Scientist: The target is a DUF3368 domain-containing protein from Gammaproteobacteria, possibly just one domain of it: MKRVTLIIPDAGPLISLGKVNRLDILLKLDLPIYIIDQVYFEVTREPAYQDAQIIKQFVKAYPEQVKIVETQVGHLASLEREHNSSARQRQLGDAAITDFLSNQLHEIVKSSEPVLLLFEDTDLTKMNIVLRGNVHLLSTKALLIGMENIGLIESEATVWEAIIASGRKPSNEILDKPAPAIYGGSYWQGSAKKGSQRRLEKTD

The starting nanobody, numbered sequentially, is: QVQLVESGGGLVQPGGRLRLSCAASGFIRGILSVQWYRQSPGTERELVAAIIIFIGRTDYGDSVKGRFTISRDNAKTTVYLEMNSLKPEDTATYYCSATVGSTEYWGRGTQVTVSS

Computed backbone of the complex, before any changes:
Amino acid sequence: MKRVTLIIPDAGPLISLGKVNRLDILLKLDLPIYIIDQVYFEVTREPAYQDAQIIKQFVKAYPEQVKIVETQVGHLASLEREHNSSARQRQLGDAAITDFLSNQLHEIVKSSEPVLLLFEDTDLTKMNIVLRGNVHLLSTKALLIGMENIGLIESEATVWEAIIASGRKPSNEILDKPAPAIYGGSYWQGSAKKGSQRRLEKTD
Amino acid sequence: QVQLVESGGGLVQPGGRLRLSCAASGFIRGILSVQWYRQSPGTERELVAAIIIFIGRTDYGDSVKGRFTISRDNAKTTVYLEMNSLKPEDTATYYCSATVGSTEYWGRGTQVTVSS
């Protein structure tokens, strides 16, 4: 019986892997890759950037595994840009990801099926961890460690060092943050130390 | 292509313990997770335990939580299910499965019988 799992990369992982020409790493899990429409726009809006060109080529080269997913937020953002040449510079990628997770994800995967949300910004993790118990938040560093753990890349460190050498400064946090309010009702309960946070709150 | 072979089943008295093994061979790179399922005659197959190797997490069915433990060896070729405090209702054929991408591979099963 097949289990469906989905990869949703935020802008950070796309840019970091794009800068080192290692977007192939995302394909190695042999899972569907959904790039949210507003995230795709943001990482490709400056065509002079080499990583923007590489990301575009990646999406075009692998249409069976990599899909751009439309959202209400992304659609409205696109319309706003067409009507207003001085459109606001708010980062709407996070809002479009939240829109997808809240309003569209349940039509694609069951609540018991794991979904991997890839990120590099800790503020995004605070927003996203409240939405669903089956969404696992992985940093770029955690992704690379996991890929090495299952033998799909030889060295996490080699890729990570190339990302740093490219001028990127992603968080080196090894993060797989469960949703604190929702995680307890999910089948994806690991060996996390939930009780230690409670002891910290009860300082005498 | 991955081949899975379960072992360690048998007859045990209530309150006893068993250790099931799921040995993986073939192209074992890229195994995201390994699961144990069980099935009694006339019932649907139920998830017993899972180890999501990629993220290092474990999960358990409610009826076995606290009694069973899933783990993996250091060589990363065998996954174990340690079963403690066994009850007659744990009697079933136990199946190992491995997830690679969107494909699941299955073993042929091993019988566990808990009876006095």
């Amino acid at each position: 019986m097949k289990r469906v799992t989905l990869i949703i990369p935020d802008a950070g992982p796309l840019i970091s892997l794009g800068k080192v020409n290692r977007l192939d790493i995302l394909l190695k899990l042999d899972l569907p890759i959904y790039i949210i429409d507003q995230v795709y726009f943001e990482v490709t809006r400056e065509p002079a950037y080499q990583d923007a060109q590489i990301i575009k080529q990646f999406v075009k080269a692998y249409p069976e595994q990599v899909k751009i997913v439309e959202t209400q937020v992304g659609h409205l953002a696109s319309l706003e840009r067409e009507h207003n040449s001085s459109a606001r510079q708010r980062q709407l990628g996070d809002a479009a990801i939240t829109d997808f997770l809240s309003n569209q994800l349940h039509e694609i995967v069951k609540s018991s099926e794991p979904v991997l949300l890839l990120f590099e910004d800790t503020d995004l993790t605070k927003m996203n961890i409240v939405l669903r118990g089956n969404v696992h938040l992985l940093s770029t560093k955690a992704l690379l460690i996991g890929m090495e753990n299952i033998g799909l890349i030889e060295s996490e460190a080699t890729v990570w060092e190339a990302i740093i050498a490219s001028g990127r400064k992603p968080s080196n946090e090894i993060l797989d943050k469960p949703a604190p309010a929702i995680y307890g009702g999910s089948y994806w309960q690991g060996s996390a130390k939930k009780g230690s946070q409670r002891r910290l709150e009860k300082t005498d | 292509q991955v081949q899975l072979v379960e072992s360690g089943g048998g007859l045990v008295q209530p309150g006893g313990r068993l250790r099931l093994s799921c040995a993986a061979s073939g192209f074992i790179r890229g195994i995201l997770s390994v699961q144990w399922y069980r099935q009694s005659p006339g019932t649907e197959r139920e998830l017993v335990a899972a180890i999501i190797i990629f993220i290092g997490r474990t999960d358990y069915g409610d009826s076995v939580k606290g009694r069973f433990t899933i783990s993996r060896d250091n060589a990363k070729t065998t996954v174990y299910l340690e079963m403690n405090s066994l009850k007659p209702e744990d009697t079933a054929t136990y199946y190992c499965s491995a997830t690679v991408g969107s494909t699941e591979y299955w073993g042929r099963g091993t019988q566990v019988t808990v009876s006095s």

Colleague: All structures and binding effects here come from computation rather than measurement.

Scientist: What does the binder mutation I55F do in CDR2?

Colleague: Predicted affinity increases sharply, making this the reference that we build on and compare against. The starting design has no reliable pose. Phe55 rests against target His136, Asp176, Trp188 and Gln197, with a hydrogen bond between its backbone and target Arg198's. A broad ring probably covers this surface better than isoleucine.

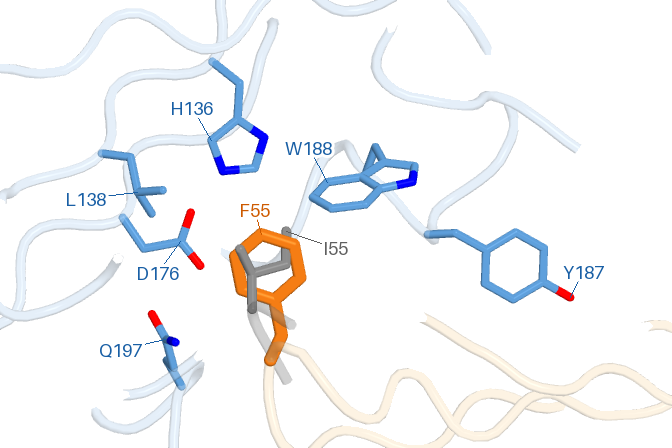
I55F beside target His136, Asp176, Trp188 and Gln197, with the old side chain gray, the new one orange and target residues blue. These views use one predicted model apiece and draw its polar contacts as dashes; the text follows the consensus of the predictions, so the two can differ.

Scientist: How about R29V+R57H+T99W, one in each CDR?

Colleague: Predicted affinity decreases steeply, and we discard them. In the reference, binder Arg29 hydrogen-bonds to target Gly151's backbone, while Arg57 touches target Gly190 and Thr99 touches target Arg3. The variant has no dependable pose, and no single mutation can be blamed.

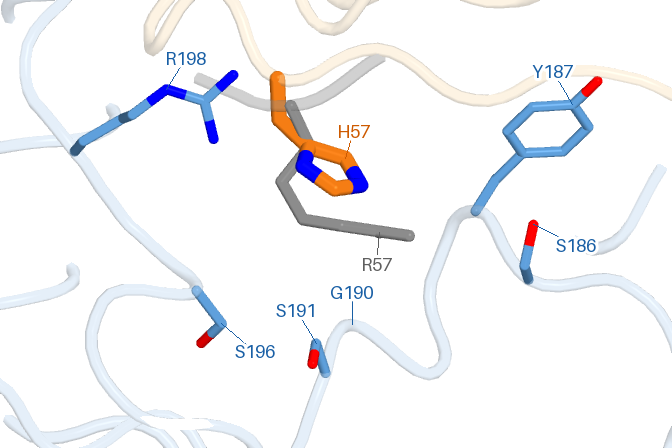
R57H, overlaid on the earlier pose, near target Tyr187, Gly190 and Ser191.

Scientist: And S102L in CDR3?

Colleague: Predicted affinity is about the same, so the reference stands. Leucine retains serine's backbone hydrogen bond to target Arg3 and adds packing against Thr5 and Leu31. The pose shifts, and binder Arg57 gains a salt bridge to target Asp176, but binder Phe54 and Phe55 lose packing on target Trp188 and Gln197, respectively. These changes may cancel.

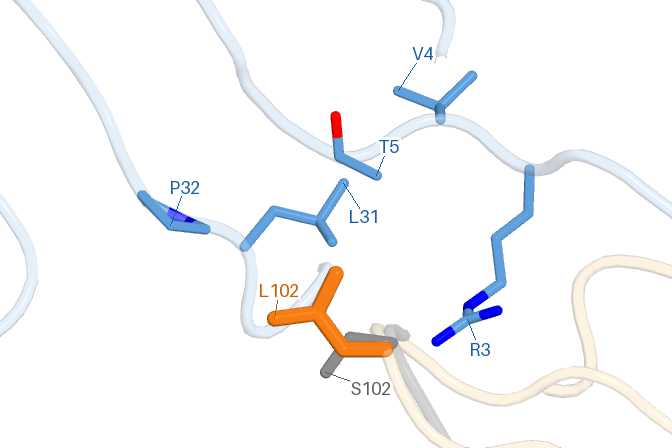
S102L with target Arg3, Thr5 and Leu31.

Scientist: Next door, T103R?

Colleague: It makes little difference to predicted affinity and is left out. Either side chain only grazes target Arg3, suggesting a peripheral position. Some packing on target Trp188 and Gln197 disappears without evident cost.

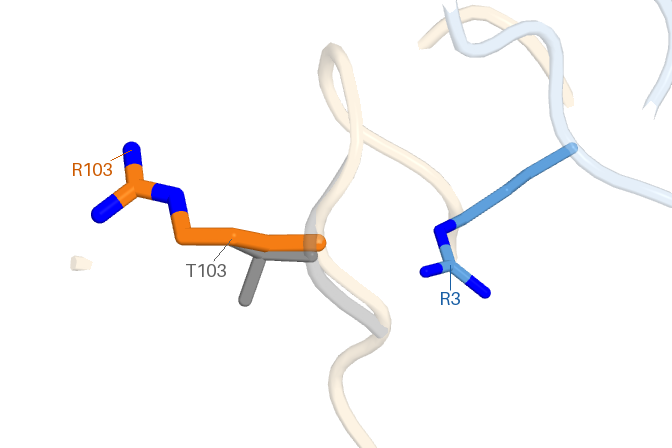
T103R near target Arg3.

Scientist: What happens with A50T+F54W+D59G in CDR2?

Colleague: There is a large decrease in predicted affinity, so we drop all three. Binder Ala50 and Asp59 have no consistent target contacts, whereas Phe54 nestles among target Leu29, Leu138, Leu143, Gly146, Met147, Ile150 and Trp188. The variant cannot be placed reliably. Tryptophan may overfill that hydrophobic pocket, but this step doesn't isolate it.

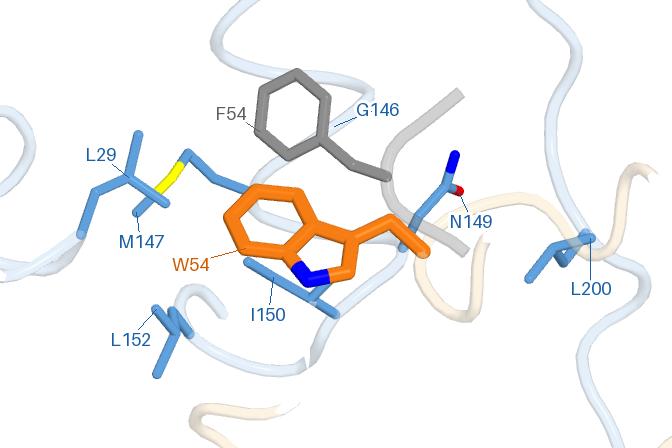
F54W, overlaid on the earlier pose, among target Leu29, Gly146, Met147 and Ile150.

Scientist: And I31M+Q35L+S102E, across CDR1 and CDR3?

Colleague: Predicted affinity decreases, and the reference stays. Binder position 31 still skims target Ile150, and 35 still lacks a steady partner. Glu102 loses serine's backbone bond to target Arg3 and lies near Asp30, where like charges may repel. The pose also moves, costing binder Phe55 and Thr99 some packing, so the cause is uncertain.

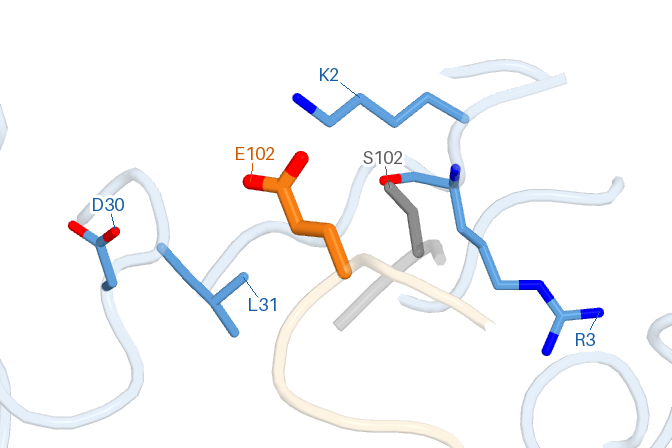
S102E near target Arg3 and Asp30, with the old binder overlaid on the new pose.

Scientist: What about T99V in CDR3?

Colleague: This increases predicted affinity and becomes the reference. Valine resembles threonine in shape and likewise lies against target Arg3, perhaps suiting its hydrocarbon stretch better. Binder Arg57 gains a salt bridge to target Asp176, while binder Leu32 loses packing on target Trp188. That bridge also appears with S102L, so it is an incomplete explanation.

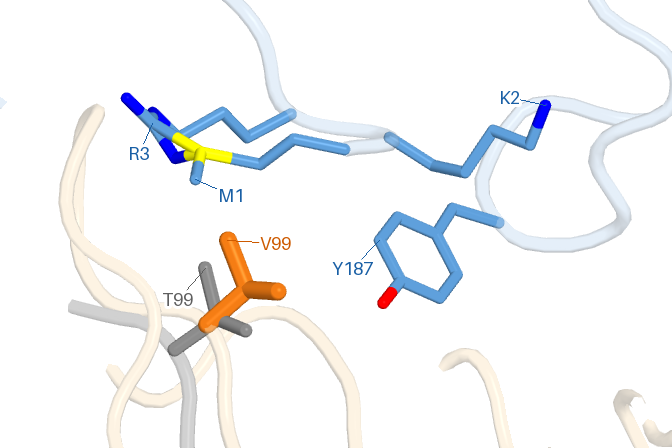
T99V beside target Met1, Lys2 and Arg3.

Scientist: Then L32F in CDR1?

Colleague: Predicted affinity increases, and we carry it forward. Leucine only brushes target Leu29 and Ile150, while phenylalanine packs against target Val4. The larger ring plausibly reaches hydrophobic surface that leucine leaves uncovered.

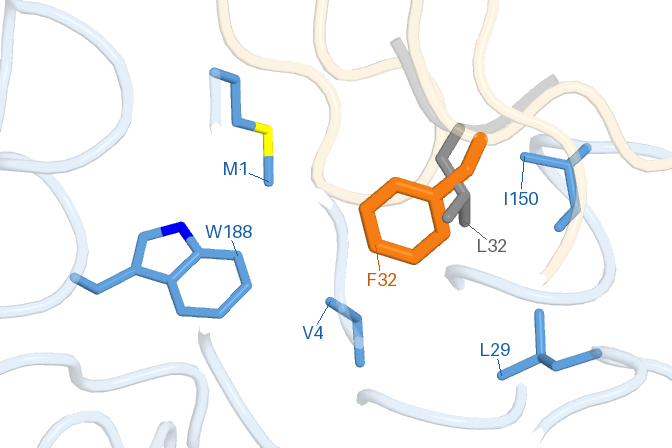
L32F with target Val4, Leu29 and Ile150.

Scientist: What does G30D do in the same loop?

Colleague: It decreases predicted affinity greatly, so glycine stays. Binder Gly30 makes a backbone-to-backbone hydrogen bond with target Ile150. Aspartate loses that and sits against target Leu152. A charge beside this greasy surface probably pays for shedding water and gets little back.

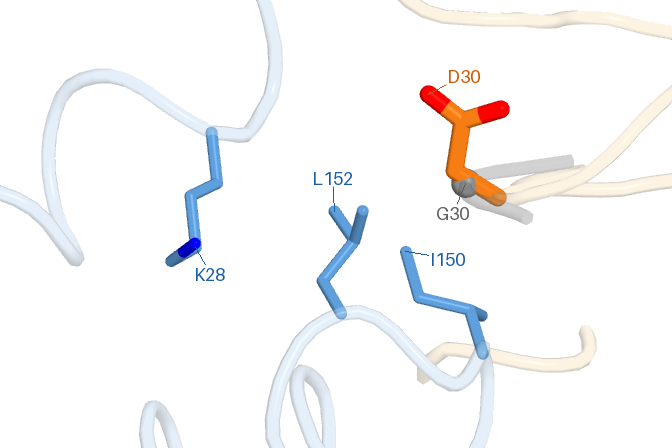
G30D near target Ile150 and Leu152.

Scientist: And G30Y+Q35D+V99Q, in CDR1 and CDR3?

Colleague: Together they increase predicted affinity, giving a new reference. Tyr30 trades glycine's bond for one to target Leu29's backbone and packs against Leu29, Ile150 and Leu152. Binder position 35, previously unengaged, now forms a salt bridge with target Arg3 and hydrogen-bonds to Met1's backbone. Gln99 swaps valine's packing on target Arg3 for packing on Lys2 and hydrogen bonds to the Arg3 and Val4 backbone.

Scientist: Which one matters?

Colleague: We can't separate them, and the pose shifts too: binder Phe32 gains target Arg3 and Leu29, and binder Arg29 bonds to target Lys28's backbone. Still, position 30 evidently need not be glycine.

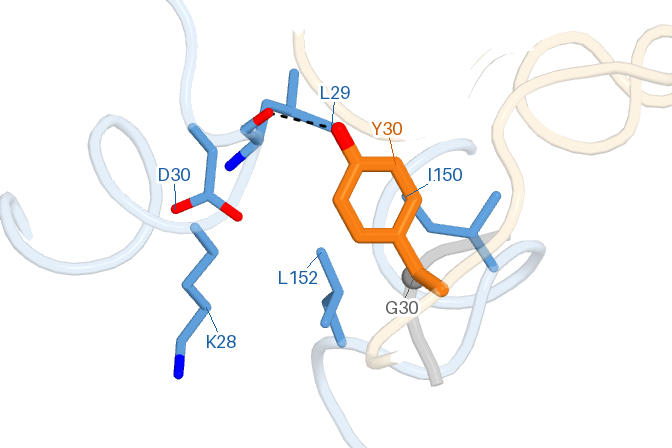
G30Y with target Leu29, Ile150 and Leu152.

Scientist: How does F54V fare in CDR2?

Colleague: Predicted affinity decreases drastically, and we keep phenylalanine. Of its pocket contacts, valine retains only target Ile150, and the backbone bond to target Asn149 goes. Binder Ile53 also loses its packing on target Ile150. As a lone mutation, this strongly suggests that the pocket needs filling.

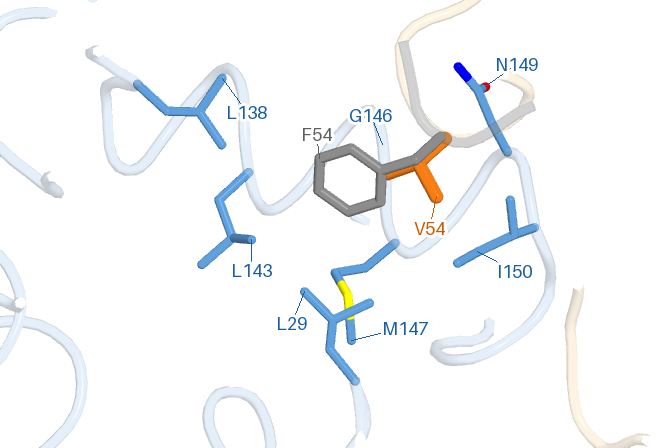
F54V amid target Leu29, Leu138, Leu143, Met147 and Ile150.

Scientist: And I31V in CDR1?

Colleague: Predicted affinity holds level, and the reference is unchanged. Both side chains scarcely reach target Ile150, so removing a carbon probably costs little.

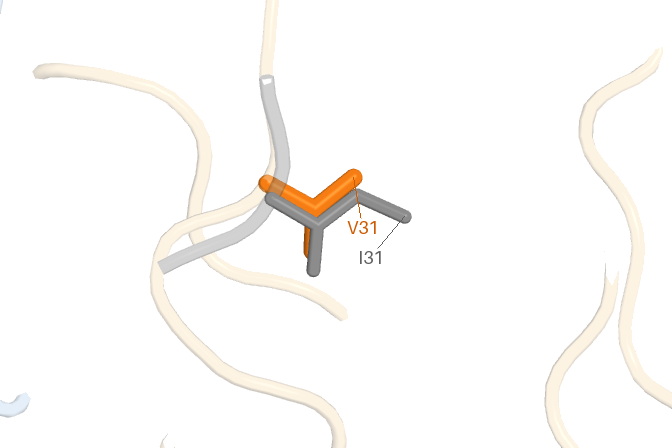
I31V, with no target residue close enough to draw.

Scientist: What about A50P+F55H+D59S in CDR2?

Colleague: The decrease in predicted affinity is large, so none is kept. Binder position 50 loses its faint contacts, and 59 leaves target Trp188. His55 retains target His136 and Asp176 but loses Leu138. The pose shifts, stripping packing from binder Phe32 and Ile52. Proline might distort the strand, or histidine be too polar, but neither is tested alone.

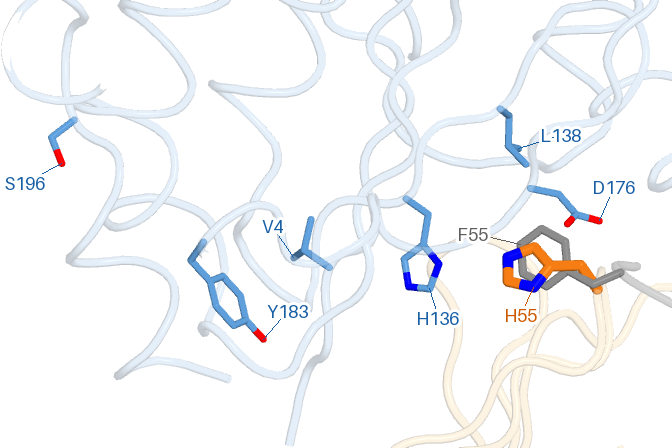
F55H near target His136, Leu138 and Asp176.

Scientist: And F55W by itself?

Colleague: Predicted affinity barely moves, so Phe55 remains. Tryptophan keeps target His136 and Leu138, exchanges Asp176 for Gln197, and adds a backbone bond with Arg198. This site seems to accept either large aromatic ring.

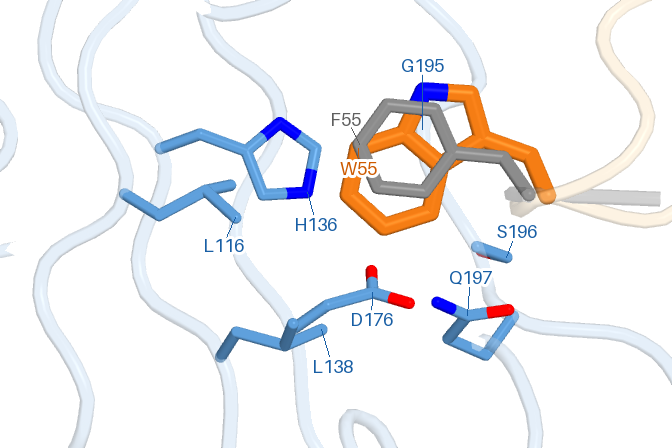
F55W with target His136, Leu138, Asp176 and Gln197.

Scientist: What does G101F do in CDR3?

Colleague: Predicted affinity decreases, and we pass on it. Glycine lightly touches target Leu29, Asp30 and Leu31, and phenylalanine packs against the first two. However, binder Arg29 loses its bond to target Lys28, and binder Tyr30 loses its bond and packing with target Leu29, though it gains Gly151. The ring seems to crowd out CDR1.

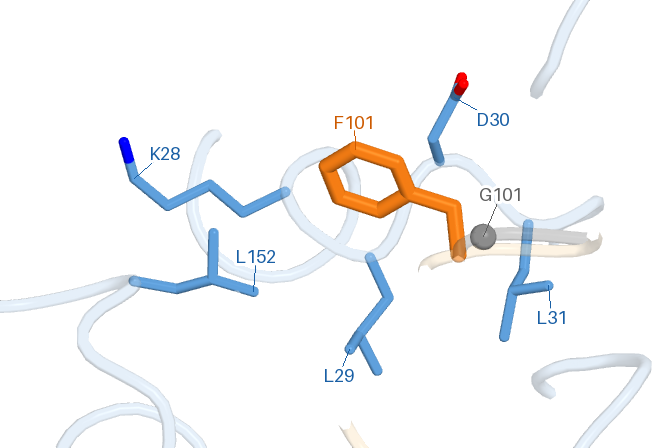
G101F beside target Lys28, Leu29 and Asp30.

Scientist: And R57I in CDR2?

Colleague: Predicted affinity is essentially unchanged, so arginine stays. In this reference it only grazes target Pro178 and Ser191, and isoleucine only grazes target Arg198. Binder Asn74 gains contact with target Asp204, while binder Glu104 loses packing on target Lys2, with no apparent net benefit.

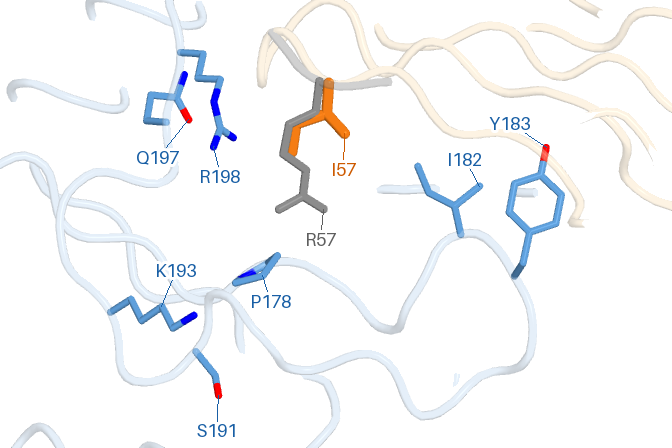
R57I near target Pro178, Ser191 and Arg198.

Scientist: Which design is best overall?

Colleague: The one carrying G30Y+L32F+Q35D+I55F+T99Q, with a confidently modelled interface and far higher predicted affinity than the start: QVQLVESGGGLVQPGGRLRLSCAASGFIRYIFSVDWYRQSPGTERELVAAIIIFFGRTDYGDSVKGRFTISRDNAKTTVYLEMNSLKPEDTATYYCSAQVGSTEYWGRGTQVTVSS

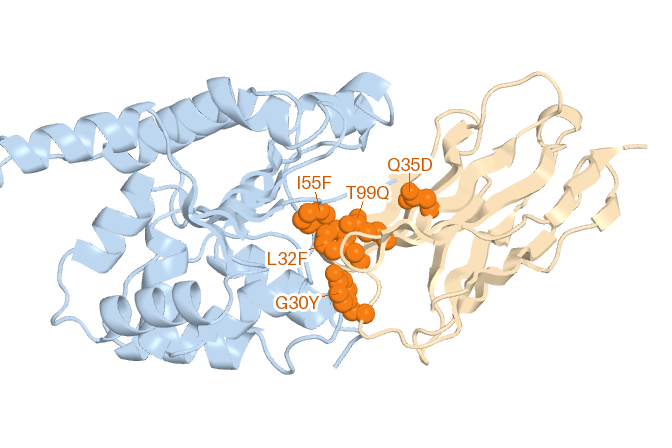
The final complex, with the target pale blue, the binder pale orange and side chains differing from the start as orange spheres.

Scientist: So what does this target want from a binder?

Colleague: The predictions favor aromatic side chains on its hydrophobic patches: binder Phe54 in the pocket around target Leu143, Met147 and Ile150, phenylalanine or tryptophan at binder 55 against target His136 and Leu138, and binder Phe32 against target Val4. They also favor, as a set, binder Tyr30 over target Leu29 and Leu152, with acidic Asp35 and polar Gln99 engaging target Arg3 and the N-terminal backbone.

Binder positions 31, 57 and 103 tolerate the single mutations tried but gain nothing. The predictions argue against shrinking binder position 54, putting aspartate at 30, or adding bulk at 101, where new packing comes at the expense of existing contacts.